Nanobody design against a bacterial SnoaL-like protein

The target is a bacterial SnoaL-like domain-containing protein, with this sequence: MTKSEIAKAFSNGEFEKTYDFIAENAEWIVIEEDKFTGKQAIIDNCEKVGSYFKSVTTDFKTLNTIADGNIVVINGTAEFLRDGKRISFVSACDVYEFNDQDNIKTVTSYCIQSK

Its site combines hydrophobic strand and helix surfaces with an acidic stretch where a loop runs into a strand. All structures and binding outcomes here are computed, not measured.

The starting nanobody is: QVQLQESGGGLVQAGGSLRLSCAASGRGFESYTLGWYRQAPGKEREFVATIRSRGRTYYADSVKGRFTISRDNAKNTVYLQMNSLKPEDTAVYYCAAGKGGYFLFLADFERFYDYWGQGTQVTVSS

The two are predicted to dock like this:
């Protein structure tokens, strides 16, 4: 997978595809919300969130992908429905920094949930 | 591996104030999201307030402007300051702790908490 493909998969909740491309000392910072330090902590959160995604209808959209060197930015939205009714809508910007082995070193997520 | 114990509940007159505390045992308190929920007799448990490990707070509309959630990581304690109390605030108040859930789904926020306290009664009289 390319750096951009890895980033897009992670941002769109296809987490399992990305696990082999996460550095052991990676960090995932969700601005003002959480910080996950290390590969296992990131995977644990991905499993928890991914399990939730299976319990609802999800619609992920990638609006923009911007890549320059070891940095990839994914701008997108996620819509969540239960029984045909929207329960949440998120606008997100995720900034990925890759290391020299093309593994994720840092994910910085800016997430805004609509009312 | 976390145990939670609420304290500070009691009887208070309408318009009064009360501060709840929740002491946590175990490691890693600073990495947890902490929350307060409440349950009145015959009703489902409902969300009151949450404070994320990185500091952001969320409040139910019914308590905004009156209640303040805060945390003291050095003391492994989360607080709920309740001002301008109303009879409808009468409930058992529960402290909760969990990690993750970076997508904040208000309707399902409760499922991301792994640990729950025993509860403390708050009664607001007219």
């Amino acid at each position: 997978m390319t750096k951009s493909e890895i980033a897009k998969a992670f941002s769109n909740g296809e987490f399992e595809k990305t696990y082999d491309f996460i550095a052991e000392n990676a960090e995932w910072i969700v601005i003002e919300e959480d910080k996950f330090t290390g590969k296992q902590a990131i995977i644990d959160n991905c499993e928890k969130v991914g399990s939730y995604f299976k319990s609802v209808t999800t619609d992920f959209k990638t609006l923009n992908t911007i890549a320059d060197g070891n940095i990839v930015v994914i701008n997108g939205t996620a819509e969540f429905l239960r029984d045909g009714k929207r329960i949440s809508f998120v606008s997100a910007c995720d900034v990925y920094e890759f290391n020299d082995q093309d593994n994720i070193k840092t994910v910085t997520s800016y997430c805004i949930q609509s009312k | 591996q976390v145990q939670l114990q609420e304290s500070g509940g009691g009887l208070v007159q309408a318009g009064g104030s009360l501060r709840l505390s929740c002491a946590a045992s175990g490691r890693g308190f600073e990495s947890y999201t902490l929350g307060w929920y409440r349950q009145a007799p015959g009703k489902e448990r409902e969300f009151v307030a949450t404070i994320r490990s990185r500091g952001r707070t969320y409040y139910a509309d019914s308590v905004k402007g009156r209640f303040t959630i805060s945390r003291d990581n050095a003391k492994n304690t989360v607080y709920l300051q309740m001002n301008s109390l109303k009879p409808e605030d009468t409930a058992v108040y529960y402290c909760a702790a969990g990690k993750g859930g970076y997508f904040l789904f208000l309707a399902d926020f409760e499922r991301f908490y792994d640990y729950w306290g025993q509860g403390t009664q708050v009664t607001v009289s007219s």

Numbering is sequential along each chain. The binder's CDR2 meets the acidic target residues E32, E33 and D34, largely through R52, R54 and R56. In CDR3, Y102, F103 and F105 cover target residues including W28, V49, Y52 and V90. Each round makes swaps in the parent, the best binder so far.

1. Y to M at position 102 and D to N at position 108 are predicted to weaken binding. Methionine keeps the tyrosine's contact with target W28 but not with V30 or C111. Neutral asparagine gives up a salt bridge to target R82 and a hydrogen bond to Y52. Either loss could matter, and the starting design remains the parent.

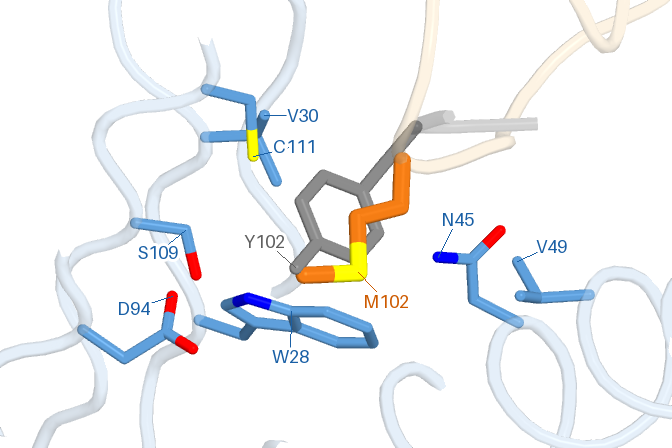
Y to M at position 102 near target W28, V30 and C111, with the old side chain gray, the new one orange and target residues blue. These views use one predicted model apiece and draw its polar contacts as dashes; the text counts only contacts that most of the models share.

2. With Y to F at position 102, L to G at position 104 and F to E at position 105, computed binding goes up. Position 102 loses its packing on target W28, V30 and C111, and position 105 leaves target Y52, F80 and S88. Position 104 only grazes target Q113, before and after. These contacts do not explain the gain. All three swaps carry forward.

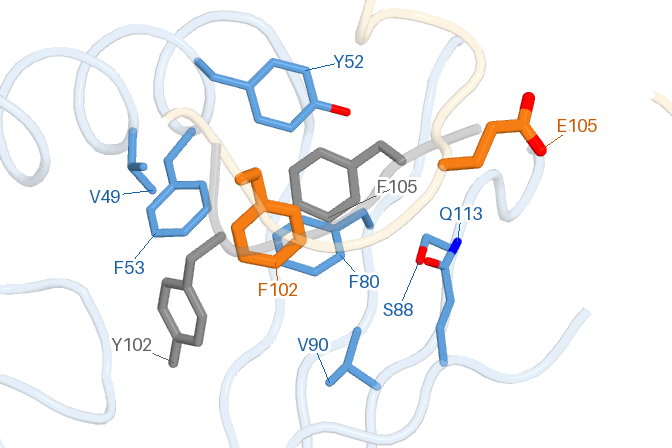
Y to F at position 102 and F to E at position 105, with target V49, Y52, F80 and S88.

3. R to S at position 52 with D to S at position 108 comes out behind in the prediction. The short, neutral serines lose the arginine's salt bridges to target E33 and D34 and the aspartate's to target R82. Removing charge pairs from both loops is the likely cost.

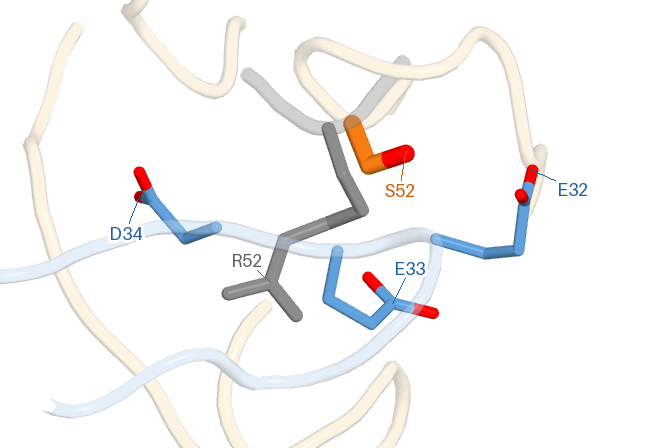
R to S at position 52 beside target E32, E33 and D34.

4. R to N at position 54 and R to L at position 111 are predicted to destabilize the complex. Binder R54 lies along target E32, E33 and D34, whereas asparagine hardly reaches them. Leucine keeps neither the packing on target Y52 nor the hydrogen bond to S55. The binder also shifts, so the penalty may extend beyond these positions.

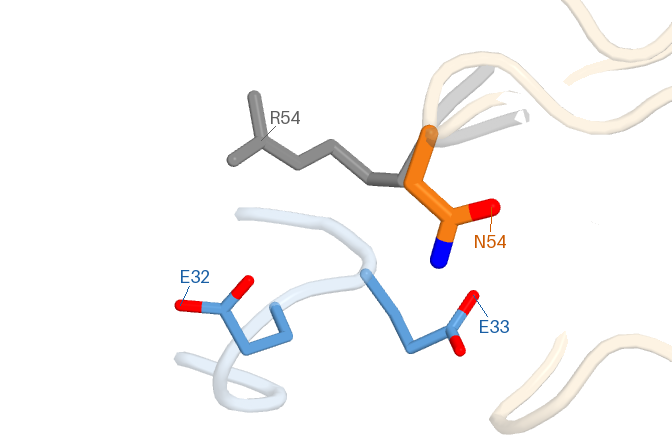
R to N at position 54 near target E32 and E33, with the old binder laid onto the new pose.

5. Computed binding goes down with F to N at position 103 and R to N at position 111. The phenylalanine rests on target V90 and C111, a nonpolar surface that a small amide probably covers poorly. Binder N111 only brushes target S51, losing the arginine's contacts with Y52 and S55, and the pose moves.

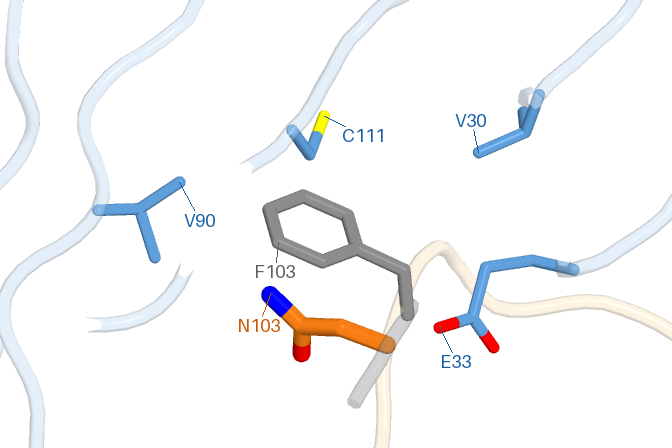
F to N at position 103 near target V90 and C111.

6. A variant with R to Y at position 56 and F to K at position 103 is predicted to bind more weakly. Lysine trades packing on target V90 and C111 for a salt bridge to D94 and a hydrogen bond to the S11 backbone. Tyrosine forfeits salt bridges to target E32 and E33, and the binder repositions. The new charge pair apparently cannot offset these losses.

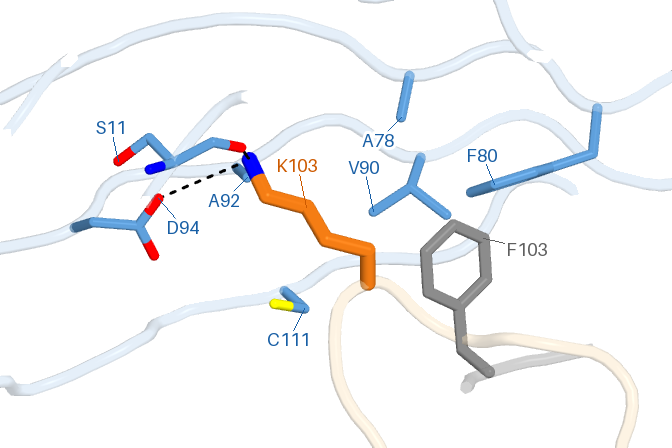
F to K at position 103 near target S11, V90 and D94, with the old binder laid onto the new pose.

7. S to H at position 53, Y to R at position 58 and F to Y at position 103 come out far behind in the prediction. Histidine still hydrogen-bonds to target E33 and D34, and the new tyrosine retains packing on target V90 and C111. Binder R58, however, loses its predecessor's hydrogen bond and packing with target E33, while R54 and R56 also shed contacts. A disturbed CDR2 is a plausible cause, though no swap is isolated.

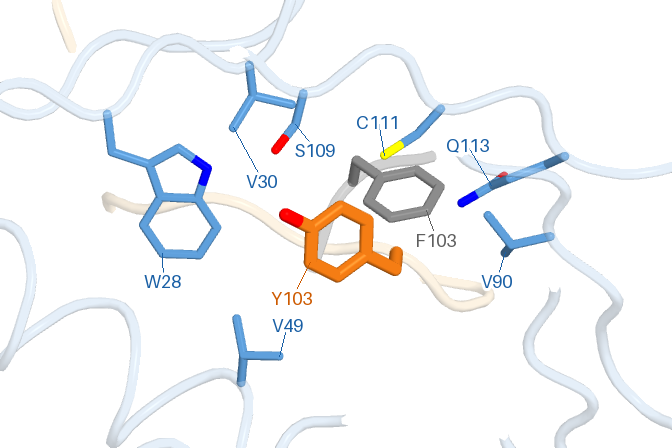
F to Y at position 103 with target V90, C111 and Q113.

8. R to Y at position 56, now with F to L at position 112, lowers computed binding. Tyrosine hydrogen-bonds to target E32 but cannot replace the salt bridges to E32 and E33. Leucine makes a backbone hydrogen bond to target K48 without the ring's packing on K48 and Y52. Both rounds with binder Y56 suggest that positive charge is useful there.

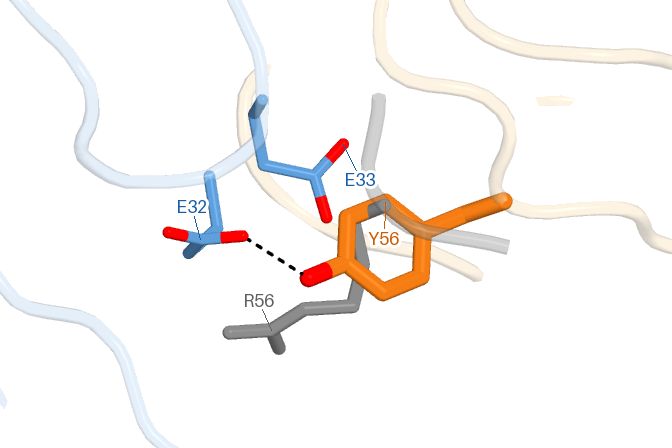
R to Y at position 56 beside target E32 and E33.

9. Computed binding falls sharply with F to M at position 102, D to Q at position 108 and R to N at position 111. Methionine gains packing on target W28 and V49, but neither amide holds a steady contact. Losing the old interactions with target Y52, S55 and R82 seems to outweigh that gain.

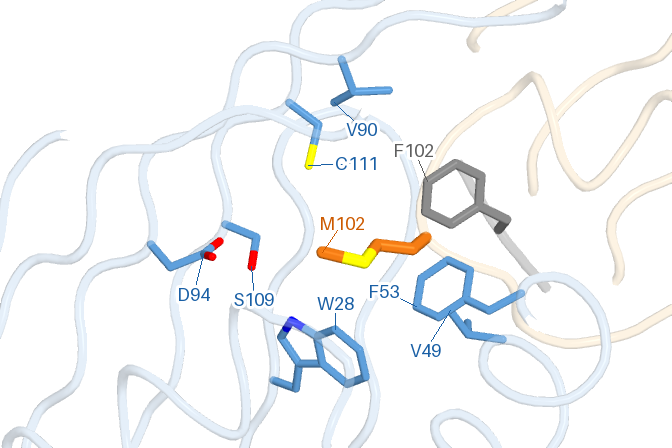
F to M at position 102 near target W28 and V49.

10. G to K at position 100 and F to R at position 103 are predicted to destabilize the complex severely. No reliable pose emerges, so new contacts cannot be read. In the parent, the glycine lies near target D34, F36 and N45, and the phenylalanine covers V90 and C111. Long, charged side chains may fit poorly at one or both places.

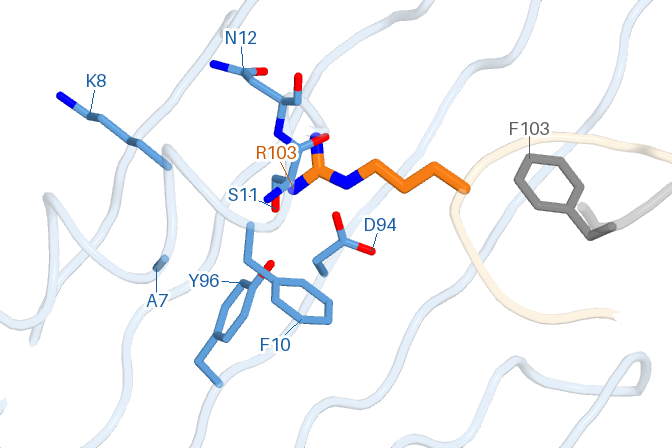
F to R at position 103 near target S11, D94 and Y96, with the variant laid onto the parent's pose.

11. S to H at position 53 with R to N at position 54 is predicted to bind more weakly. Histidine keeps hydrogen bonds to target E33 and D34, while asparagine replaces the arginine's broad packing with a hydrogen bond to the target E32 backbone. Binder R52, R56 and Y58 also lose contacts, suggesting that CDR2 sits less snugly.

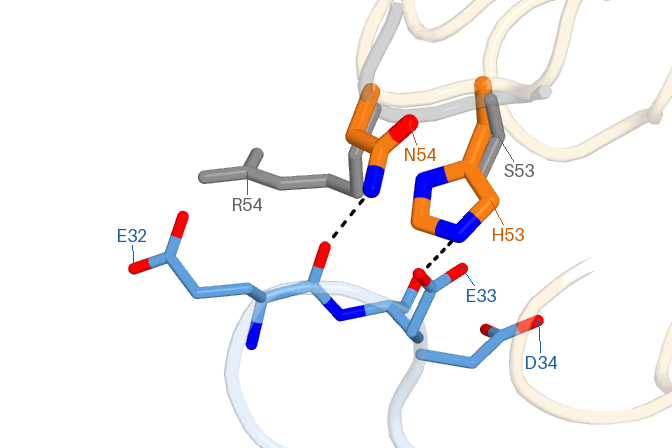
S to H at position 53 and R to N at position 54 near target E32, E33 and D34, with the old binder laid onto the new pose.

12. F to M at position 103 and G to E at position 104 send computed binding far down. Methionine lies against target F80 instead of V90 and C111. Glutamate adds a backbone hydrogen bond to target Q113, but CDR2 loses contacts with the acidic stretch. The loop may need the ring's shape, glycine's flexibility, or both.

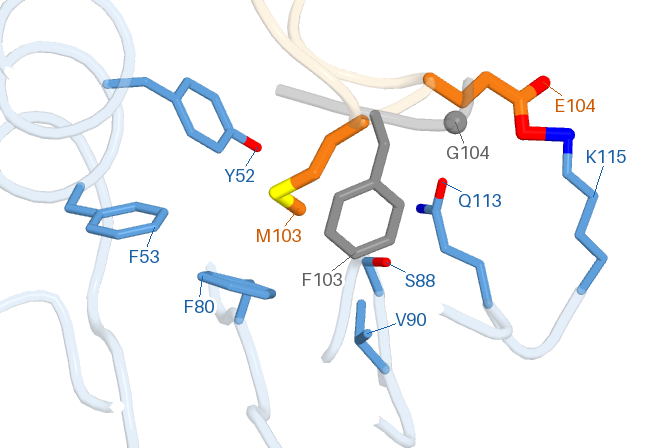
F to M at position 103 and G to E at position 104, with target F80, V90 and Q113.

13. The prediction puts R to H at position 54 with F to Y at position 112 behind the parent. Histidine contacts only target E33, where arginine spans E32 to D34, and tyrosine stays on target K48 but leaves Y52. Reduced coverage at either place could account for the decline.

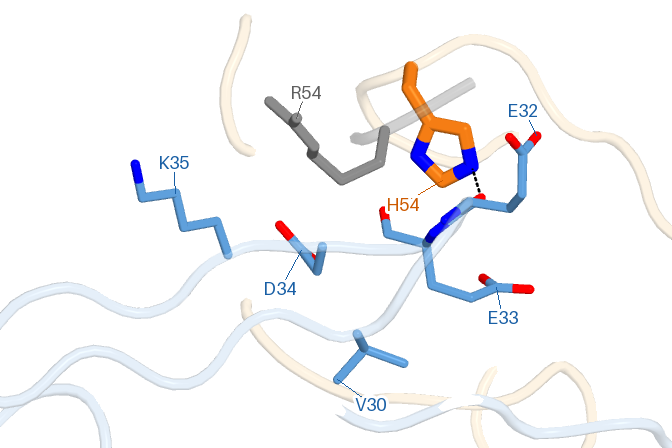
R to H at position 54 beside target E32, E33 and D34.

14. S to Y at position 53 and F to I at position 112 are predicted to stabilize the complex. Tyrosine replaces serine's hydrogen bonds with packing on target E33 and D34, while isoleucine leaves target Y52 and only skims K48. Binder R54 loses its hold on target E33 and D34 but forms a salt bridge with E32, and binder K99 forms one with target D34. The ring's surface and these charge pairs may outweigh the losses. Both swaps join the parent.

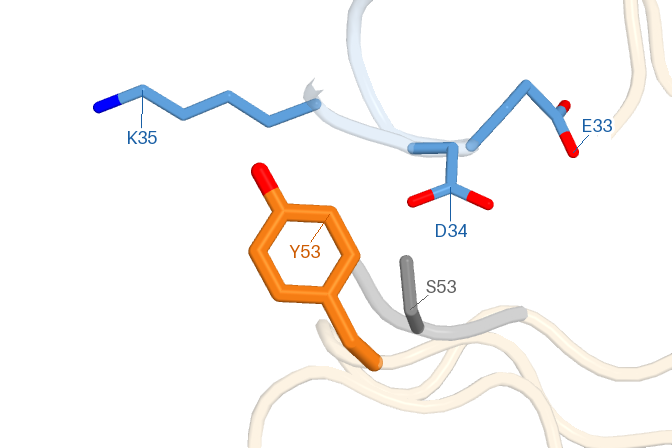
S to Y at position 53 with target E33, D34 and K35.

15. With G to Y at position 104 and R to G at position 111, the design is predicted to bind much more weakly. Tyrosine adds bulk yet, like glycine, scarcely meets target Q113. Position 111 loses its hydrogen bond to target S51, and CDR2 packing thins. As in round 12, losing glycine at 104 may restrict the loop.

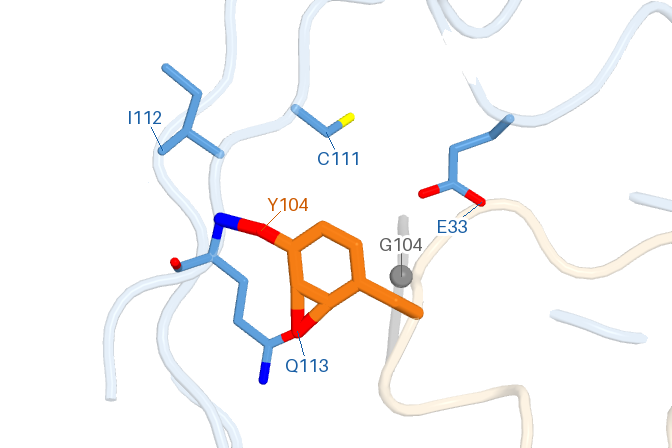
G to Y at position 104 near target E33 and Q113.

16. F to K at position 102 with L to M at position 106 comes out ahead in the prediction. The phenylalanine contacts target W28 and V49, whereas lysine lies along W28 and C111 and forms a salt bridge with D94. Methionine preserves leucine's packing on target V49 and Y52. Lysine's nonpolar stem and charged tip plausibly suit this spot, although the swaps are not tested separately. Both carry forward.

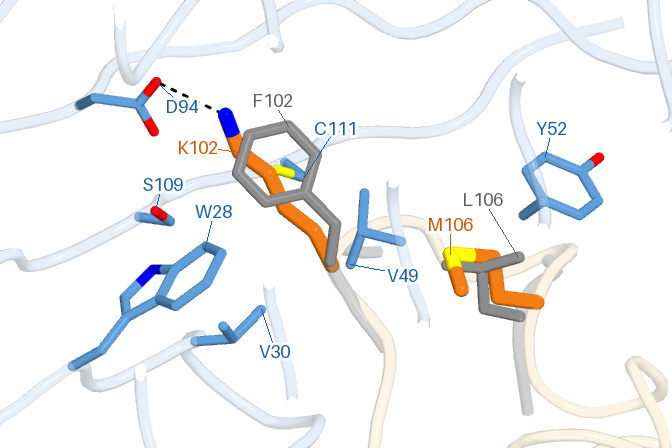
F to K at position 102 and L to M at position 106, with target W28, V49, Y52, D94 and C111.

17. Y to Q at position 53, G to Y at position 100 and R to N at position 111 lower computed binding greatly. Glutamine exchanges ring packing on target E33 and D34 for a hydrogen bond to the E33 backbone. Position 100 loses its backbone hydrogen bond to target D34, and binder R56 its salt bridge to target E33. Asparagine still bonds to target S51, so the damage more likely lies around the acidic stretch.

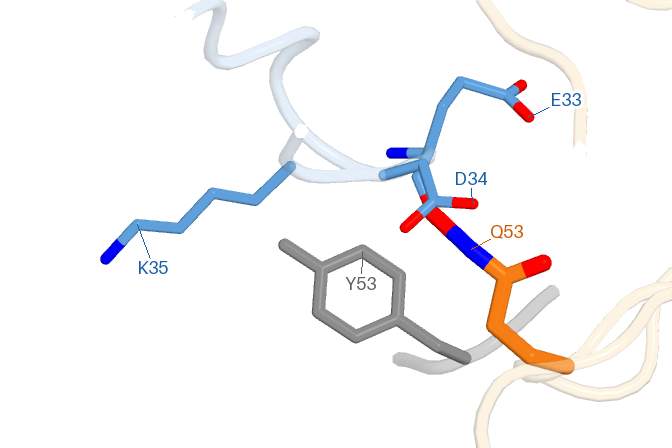
Y to Q at position 53 beside target E33, D34 and K35.

The best design comes from round 16 and carries Y53, K102, G104, E105, M106 and I112. It is predicted to bind far more tightly than the start, with a confidently modelled interface. Its sequence is: QVQLQESGGGLVQAGGSLRLSCAASGRGFESYTLGWYRQAPGKEREFVATIRYRGRTYYADSVKGRFTISRDNAKNTVYLQMNSLKPEDTAVYYCAAGKGGKFGEMADFERIYDYWGQGTQVTVSS

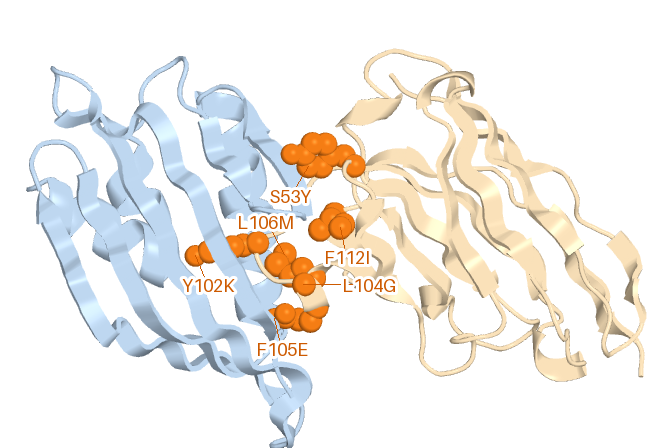
The final complex, with the target pale blue, the binder pale orange and side chains that differ from the start as orange spheres.

Against this target, the predictions favor a basic and aromatic CDR2 facing the acidic stretch. Binder R52 and R56 supply salt bridges, Y53 supplies packing, and Y58 hydrogen-bonds to target E33. Variants that replace binder R54 also fall behind, although it is not among the final contacts.

In CDR3, they favor lysine at 102 reaching target D94, beside phenylalanine at 103 on target F53, F80, V90 and C111. Hydrophobic binder M106 and F109 cover the helix around target Y52, and binder E105 hydrogen-bonds to target Y52 and S88. Binder K99 and D114 pair with target D34 and K48, respectively, and binder R111 bonds to target S51.

The predictions disfavor stripping arginines from CDR2, putting large side chains in place of binder G100 or G104, and replacing binder F103, D108 or R111. Because every round combines swaps, each of these preferences is an inference.